The surface that this nanobody covers on its target, a glyoxalase from Actinomycetes, spans helices, strands and loops, and mixes hydrophobic side chains with many acidic ones. Every structure and binding outcome here is computed, and none has been measured in the laboratory.

Target sequence: MTTLYVLDIPEFDDLVRVARDTGYGIRSAGDYVEVTADGPLVLARDAVGARPAIWFAALTGGYSGRLVHLDEDELCLDEG

Starting nanobody: QVQLVESGGGLVQAGGSLRLSCAASGFTFKATYYYWYRQAPGKEREWVAAISLRGSTTRYADSVKGRFTISRDNAKNTVYLQMNSLKPEDTAVYYCNVLVIIDSYSQKHYWGQGTQVTVSA

A model of the two together, with the target as the first chain:
Amino acid sequence: MTTLYVLDIPEFDDLVRVARDTGYGIRSAGDYVEVTADGPLVLARDAVGARPAIWFAALTGGYSGRLVHLDEDELCLDEG
Amino acid sequence: QVQLVESGGGLVQAGGSLRLSCAASGFTFKATYYYWYRQAPGKEREWVAAISLRGSTTRYADSVKGRFTISRDNAKNTVYLQMNSLKPEDTAVYYCNVLVIIDSYSQKHYWGQGTQVTVSA
């Protein structure tokens, strides 16, 4: 189980919506939204539509598992 | 329209091998990852293996590491799962899945219909 903890602020609403629509698990947990996947958790920047400042801040809330990459094209976490 | 068709399932004795195939077609959008999942009777669907289309990275669930190998034939848009040293607990319906970028507002997992694998003691 791979988890991304997204800060619950308006700047990340599109990221959370895309994650939900992708089929990842979504749960509000106080100051952040937990996004969960069984296996690799993958978000394409083009699918999220985020400006660079928002995109590269996506890991601010932390994550569980292993960071494979976060670059201008893709965020990928998998089970470590 | 995206279509995934699994094949290669069947009945096999414990210790045996099977090779599953997943033929993918209908992409007008960029695929990023292929996955294999499985669902045993009365259990939740679980992830088995994944292959990234970036950098040829492969990943496996702990329960199958060393026994299963995911691979891809780039020319055929086909993904394989080579399953060796099969155990009765590997009995399940196996599903192929692909993650596709649709546009600047969406990405989507597409699922195949599944293929049954049955491993007898």
């Amino acid at each position: 189980m791979t988890t991304l903890y997204v800060l619950d602020i308006p700047e990340f609403d599109d990221l959370v919506r895309v994650a939900r629509d992708t089929g990842y698990g979504i749960r509000s947990a106080g100051d952040y939204v937990e996004v969960t996947a069984d296996g690799p958790l993958v978000l394409a920047r083009d699918a999220v539509g985020a400006r660079p400042a928002i995109w590269f801040a996506a890991l601010t809330g932390g994550y569980s598992g292993r960071l494979v990459h976060l670059d201008e094209d893709e965020l990928c976490l998998d089970e470590g | 329209q995206v279509q995934l068709v699994e094949s290669g399932g069947g009945l096999v004795q414990a210790g045996g091998s099977l090779r599953l195939s997943c033929a993918a077609s209908g992409f007008t959008f960029k695929a990023t990852y292929y996955y294999w999942y499985r669902q045993a009777p009365g259990k939740e669907r679980e992830w088995v293996a994944a292959i990234s289309l970036r950098g040829s990275t492969t990943r496996y669930a702990d329960s199958v590491k060393g026994r299963f190998t995911i691979s891809r034939d780039n020319a055929k848009n086909t993904v394989y799962l080579q399953m060796n040293s099969l155990k009765p607990e590997d009995t399940a319906v196996y599903y192929c899945n692909v993650l596709v970028i649709i546009d600047s507002y969406s990405q989507k997992h597409y699922w195949g219909q599944g293929t049954q694998v049955t491993v007898s003691a």

Residues are numbered sequentially along each chain, not by an antibody scheme. Each mutant is made from, and compared with, the best design so far, called the parent sequence.

## Position 35

In CDR1, the binder's Y35 rests against P40 in a target loop. What does Y35R do?

Predicted binding is greatly reduced, and no reliable pose emerges. An aromatic ring makes a good partner for proline, and a flexible, charged arginine probably cannot stand in for it.

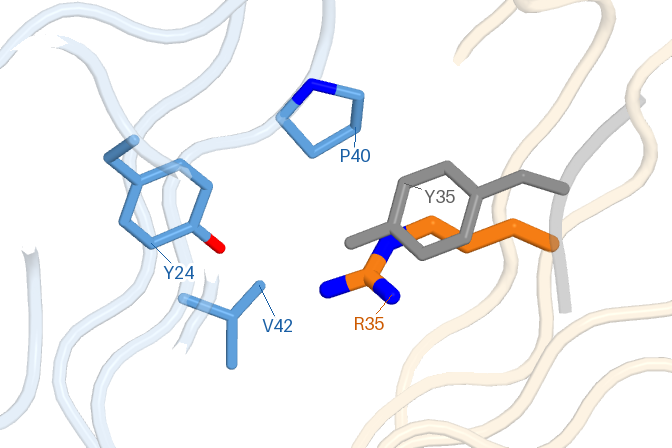
Y35R near target Y24, P40 and V42, with the old side chain gray, the new one orange and the target's residues blue. In every panel, a dashed line is a polar contact in that particular model; the text goes by what most predictions agree on, which may be fewer bonds.

## Positions 54, 106 and 107

The binder's R54, in CDR2, forms salt bridges with target D71 and E74. In CDR3, S106 pairs its backbone with target A47, while Q107 lies against V18, T22, L43 and A47 and hydrogen-bonds to T22 and the backbone of V42 and A44. How does R54N/S106L/Q107T fare?

It ranks far worse and cannot be placed on the target with confidence. Losing arginine's charge or glutamine's reach could be responsible, but this mutant cannot separate the three edits.

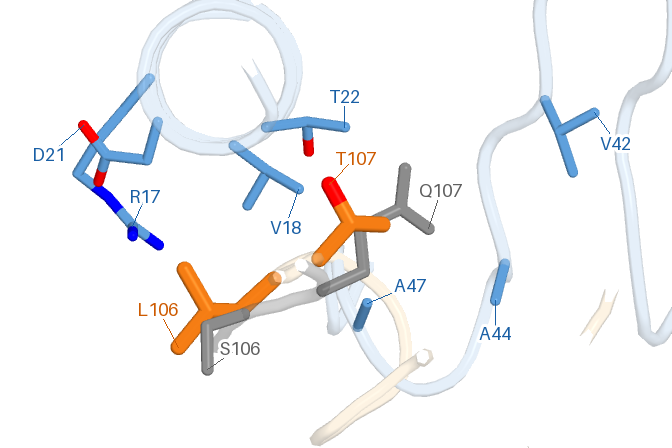
Q107T and S106L, laid onto the parent's pose, near target D21, T22, V42, A44 and A47.

## Position 99

L99 in CDR3 packs against V42 on a target strand. What follows from L99A?

The edit is predicted to be very damaging, leaving the pose uncertain. Alanine is probably too short to cover the valine, so a hydrophobic contact would give way to a gap.

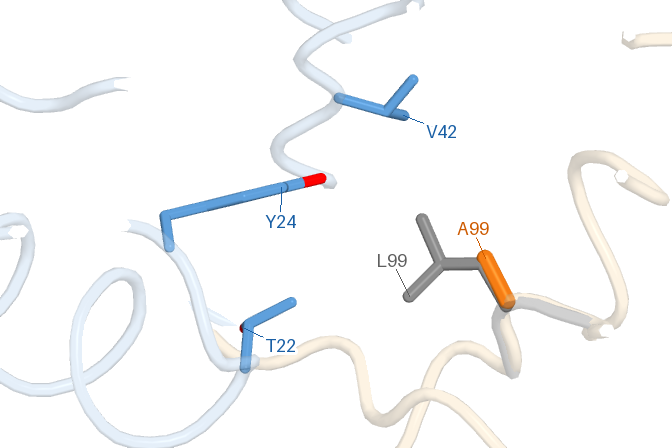
L99A, laid onto the parent's pose, near target T22, Y24 and V42.

## Positions 103 and 108

In CDR3, D103 only grazes target D46 and A47, and K108 has no lasting contact. What about D103G/K108R?

Predicted binding is improved, and both edits enter the parent sequence. Neither new residue holds on to the target, though the binder's Y33 now packs against target E74 and hydrogen-bonds to it. Removing an acid near D46 or loosening the loop may help, but the direct contacts do not explain the gain, and neither edit can be credited alone.

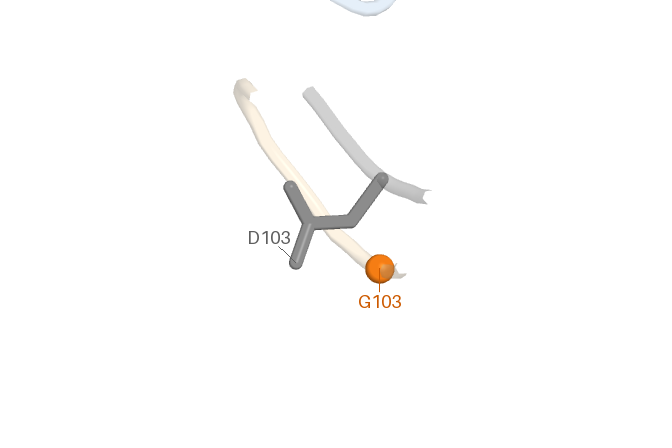
D103G, with no target residue near enough to be drawn.

## Position 105

Y105 in CDR3 hydrogen-bonds through its backbone to target R17 and lies against G49. How does Y105R compare?

Predicted binding is essentially unchanged, so the parent sequence stays. The G49 contact goes but the R17 bond remains, as makes sense for a bond that needs only the main chain.

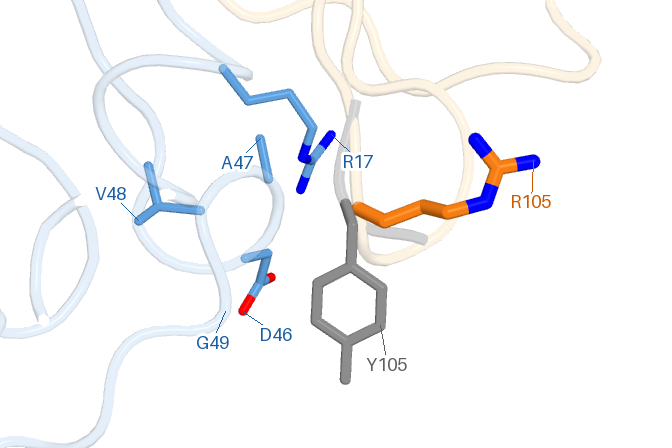
Y105R near target R17, D46, A47 and G49.

## Positions 54, 105 and 109

The binder's R54 pairs with target D71 and leans on E74, Y105 touches R17 and G49, and H109 in CDR3 packs against T22. What happens with R54K/Y105G/H109N?

This mutant ranks worse. K54 forms salt bridges with D71 and D73, G105 keeps the R17 bond and adds a backbone bond to A47, and N109 bonds to the backbone of T22. However, packing against E74, G49 and T22 is lost at the edited positions, and the binder's Y33 stops packing on E74. The new polar contacts may not repay that loss.

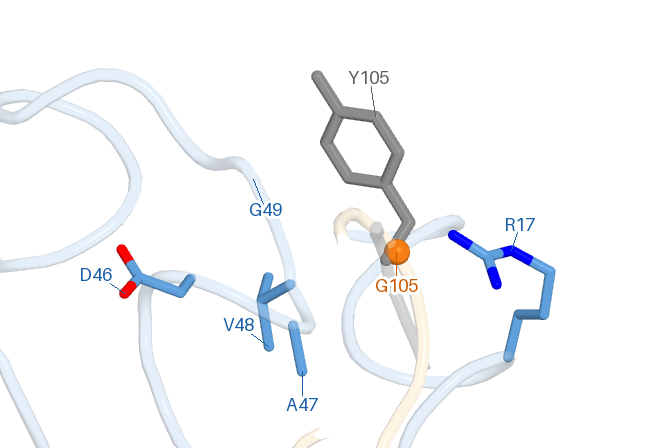
Y105G near target R17, D46, A47 and G49.

## Positions 33 and 109

Y33 in CDR1 packs against target V42 and E74 and hydrogen-bonds to the latter, while the binder's H109 rests on T22. Where does Y33H/H109P rank?

It ranks far worse, with no dependable pose. Histidine lacks tyrosine's reach, and proline restricts the backbone and removes its hydrogen-bond donor. Either edit could be the cause.

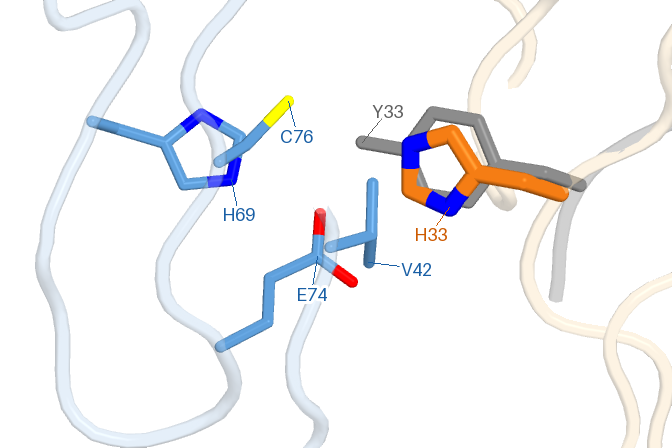
Y33H near target V42, H69, E74 and C76.

## Position 54

The binder's R54 still makes its salt bridge with target D71 and lies against E74. What is the effect of R54Y?

It is predicted to be very harmful, and the binder finds no clear placement. Tyrosine offers bulk without positive charge, which probably suits this cluster of acids poorly.

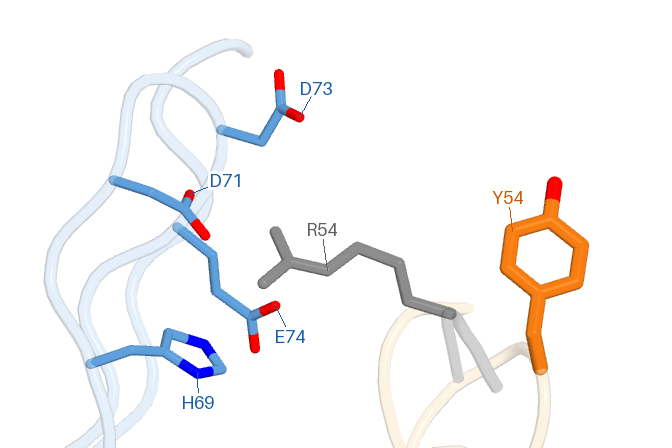
R54Y near target H69, D71, D73 and E74.

## Position 54 again

The same arginine, beside target D71 and E74, now receives the edit R54N on its own. What is the result?

Predicted binding is sharply reduced. N54 makes no stable contact, and hydrogen bonds vanish elsewhere: binder Y33 to target E74, Y37 to the D38 backbone, and the Q107 backbone to T22. A long, positive side chain here seems to steady the whole interface. This edit may also have been enough to undermine R54N/S106L/Q107T.

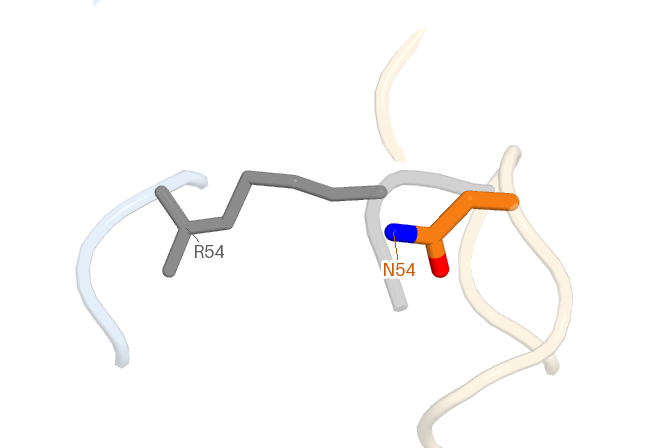
R54N, with the old binder laid onto the new pose and no target residue within drawing range.

## Position 33

The binder's Y33 touches both V42 and the acidic E74 of the target. What comes of Y33R?

The edit is predicted to be severely damaging. R33 forms salt bridges with D71 and E74 and packs against H69 and E74, but it leaves V42 and the pose shifts. Despite some new contacts, binder Y35 loses target P40, Y37 loses its bond to D38, and W47 loses G39. The binder's E44 also ends up near the like-charged target E79. The new salt bridges appear to come at the expense of the wider fit.

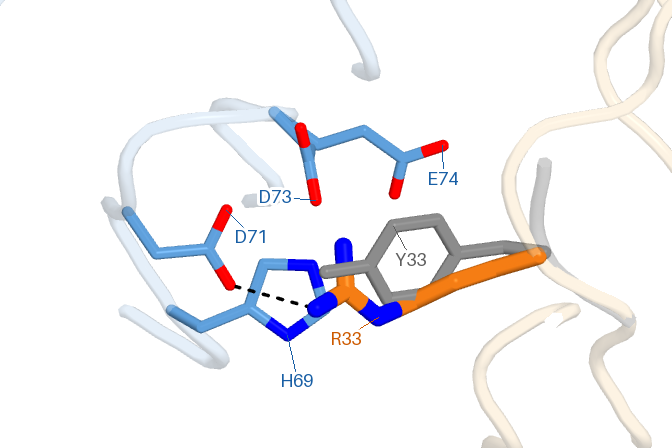
Y33R, with the old binder laid onto the new pose, near target H69, D71, D73 and E74.

## Position 109

The binder's H109 packs against T22 in a target helix. How does H109M do?

It is predicted to be helpful and joins the parent sequence. Methionine keeps T22 and also reaches target Y24. Its flexible, nonpolar chain probably fits between the threonine and the aromatic ring better than histidine does.

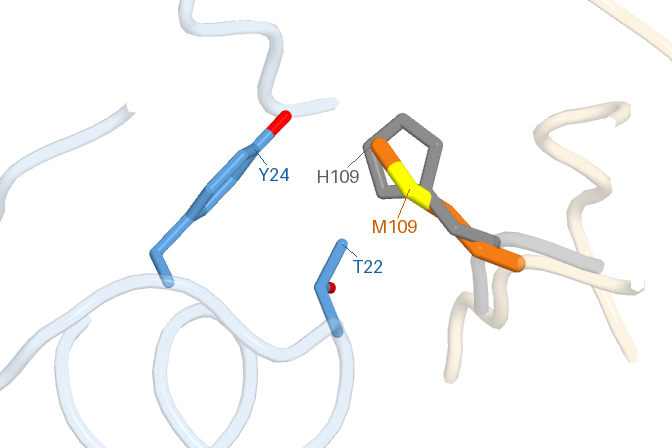
H109M near target T22 and Y24.

## Position 106

The binder's S106 meets the target only through a backbone bond with A47. What does the extra methyl group of S106T bring?

Predicted binding is improved, and the edit is carried forward. T106 keeps the A47 bond and now both packs against and hydrogen-bonds to target D21. The branched side chain may hold its hydroxyl in a useful orientation, apparently outweighing the loss of packing by binder A50 on P40 and Y105 on G49.

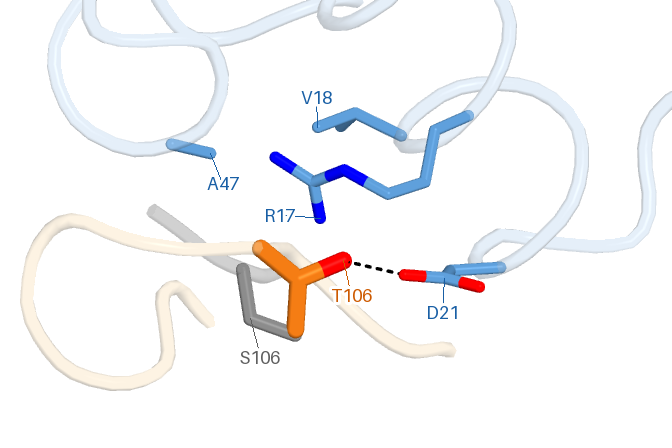
S106T near target R17, V18, D21 and A47.

## Position 101

I101 in CDR3 lies against target A44, D46 and A47. Does its isomer, in I101L, behave differently?

The edit is predicted to be tolerated, with no clear gain, and isoleucine stays. Leucine covers A44 and A47 but not D46, and the binder's T106 loses its backbone bond to A47. Covering the alanines seems to matter more than the exact branching.

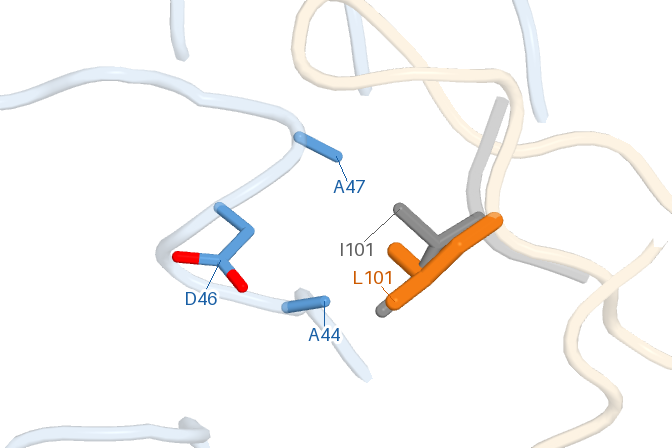
I101L near target A44, D46 and A47.

## Position 105 again

In the current parent sequence, Y105 has only its backbone bond to target R17. How does Y105R fare in this setting?

This time it ranks worse. The R17 bond survives, but binder R59 stops packing against target D78, and T106 against D21. The contacts at position 105 itself do not explain the drop, which suggests that the edit's effect depends on the surrounding sequence.

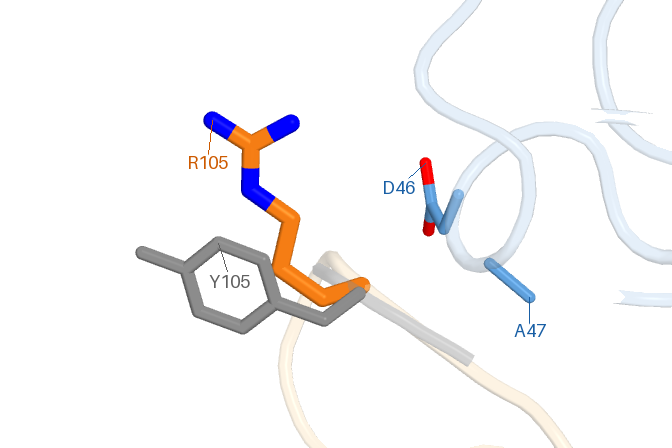
Y105R near target D46 and A47.

## Positions 55, 59 and 105

In CDR2, G55 has no regular contact, while R59 packs against target P40 and D78 and forms a salt bridge with D78. The binder's Y105 bonds to R17 through its backbone. What does G55D/R59L/Y105R do?

The combination is predicted to be advantageous, and all three edits are kept. D55 makes no lasting contact, R105 retains the R17 bond, and L59 packs against P40 and D78 without the salt bridge. The binder's W47 gains packing on target E79.

Leucine may suit the proline, and it removes a positive charge that sat near target R66 in the starting design. Since Y105R alone never helped, the CDR2 edits are plausible contributors, but neither is tested separately.

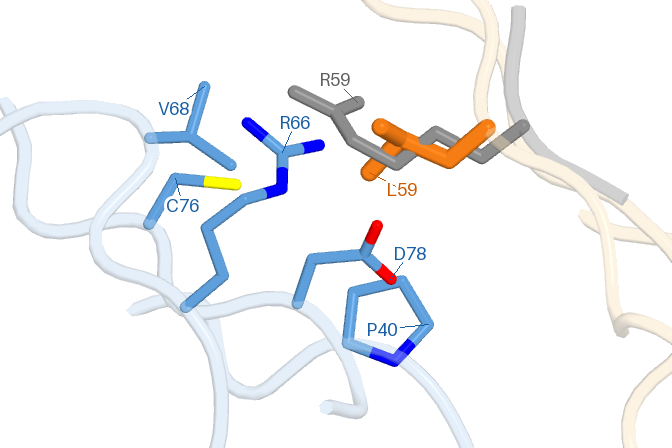
R59L near target P40, R66, V68, C76 and D78.

## Position 33 again

The binder's Y33 continues to span target V42 and E74. What happens when Y33G removes the side chain?

Predicted binding is reduced. G33 has no persistent contact, and the binder's R54 gains a salt bridge with E74 while losing a hydrogen bond to H69. That exchange apparently cannot replace a residue that offers both a ring to V42 and a hydroxyl to E74.

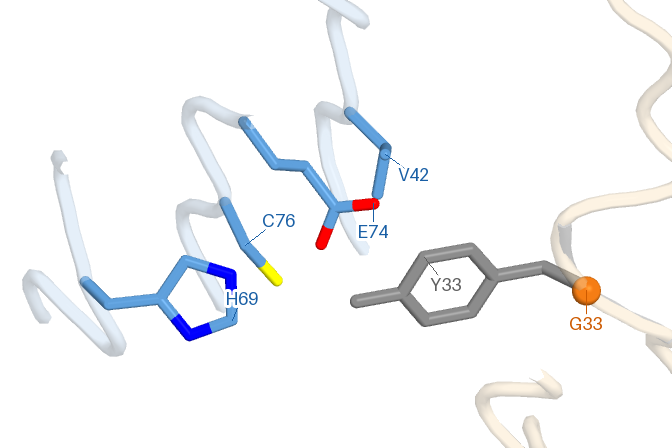
Y33G near target V42, H69, E74 and C76.

## What this target wants

The best design carries G55D/R59L/D103G/Y105R/S106T/K108R/H109M. It ranks far better than the starting nanobody, and its interface is predicted with confidence.

Final nanobody: QVQLVESGGGLVQAGGSLRLSCAASGFTFKATYYYWYRQAPGKEREWVAAISLRDSTTLYADSVKGRFTISRDNAKNTVYLQMNSLKPEDTAVYYCNVLVIIGSRTQRMYWGQGTQVTVSA

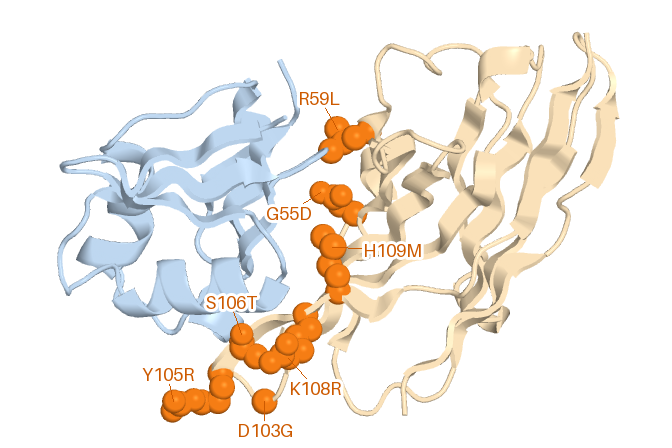
The final complex, with the target pale blue, the binder pale orange and the side chains that differ from the start as orange spheres.

The predictions favor covering target V42 with tyrosine at binder position 33 and leucine at 99, and facing the acids around D71 with arginine at 54. Along CDR3 they favor isoleucine or leucine at 101 against A44 and A47, threonine at 106 against D21, and methionine at 109 against T22 and Y24.

The binder's Q107 links a target helix to a strand, and framework residues Y37 and W47 hold the loop around D38. These look worth preserving, although none was edited alone. Leucine at 59 and the edits at 55, 103, 105 and 108 have support only in combination.

The predictions argue against shrinking positions 33 or 99, making position 54 neutral, and placing arginine at 33 or 35. Even on this acidic surface, a new salt bridge is not favored when it disturbs the packing around it.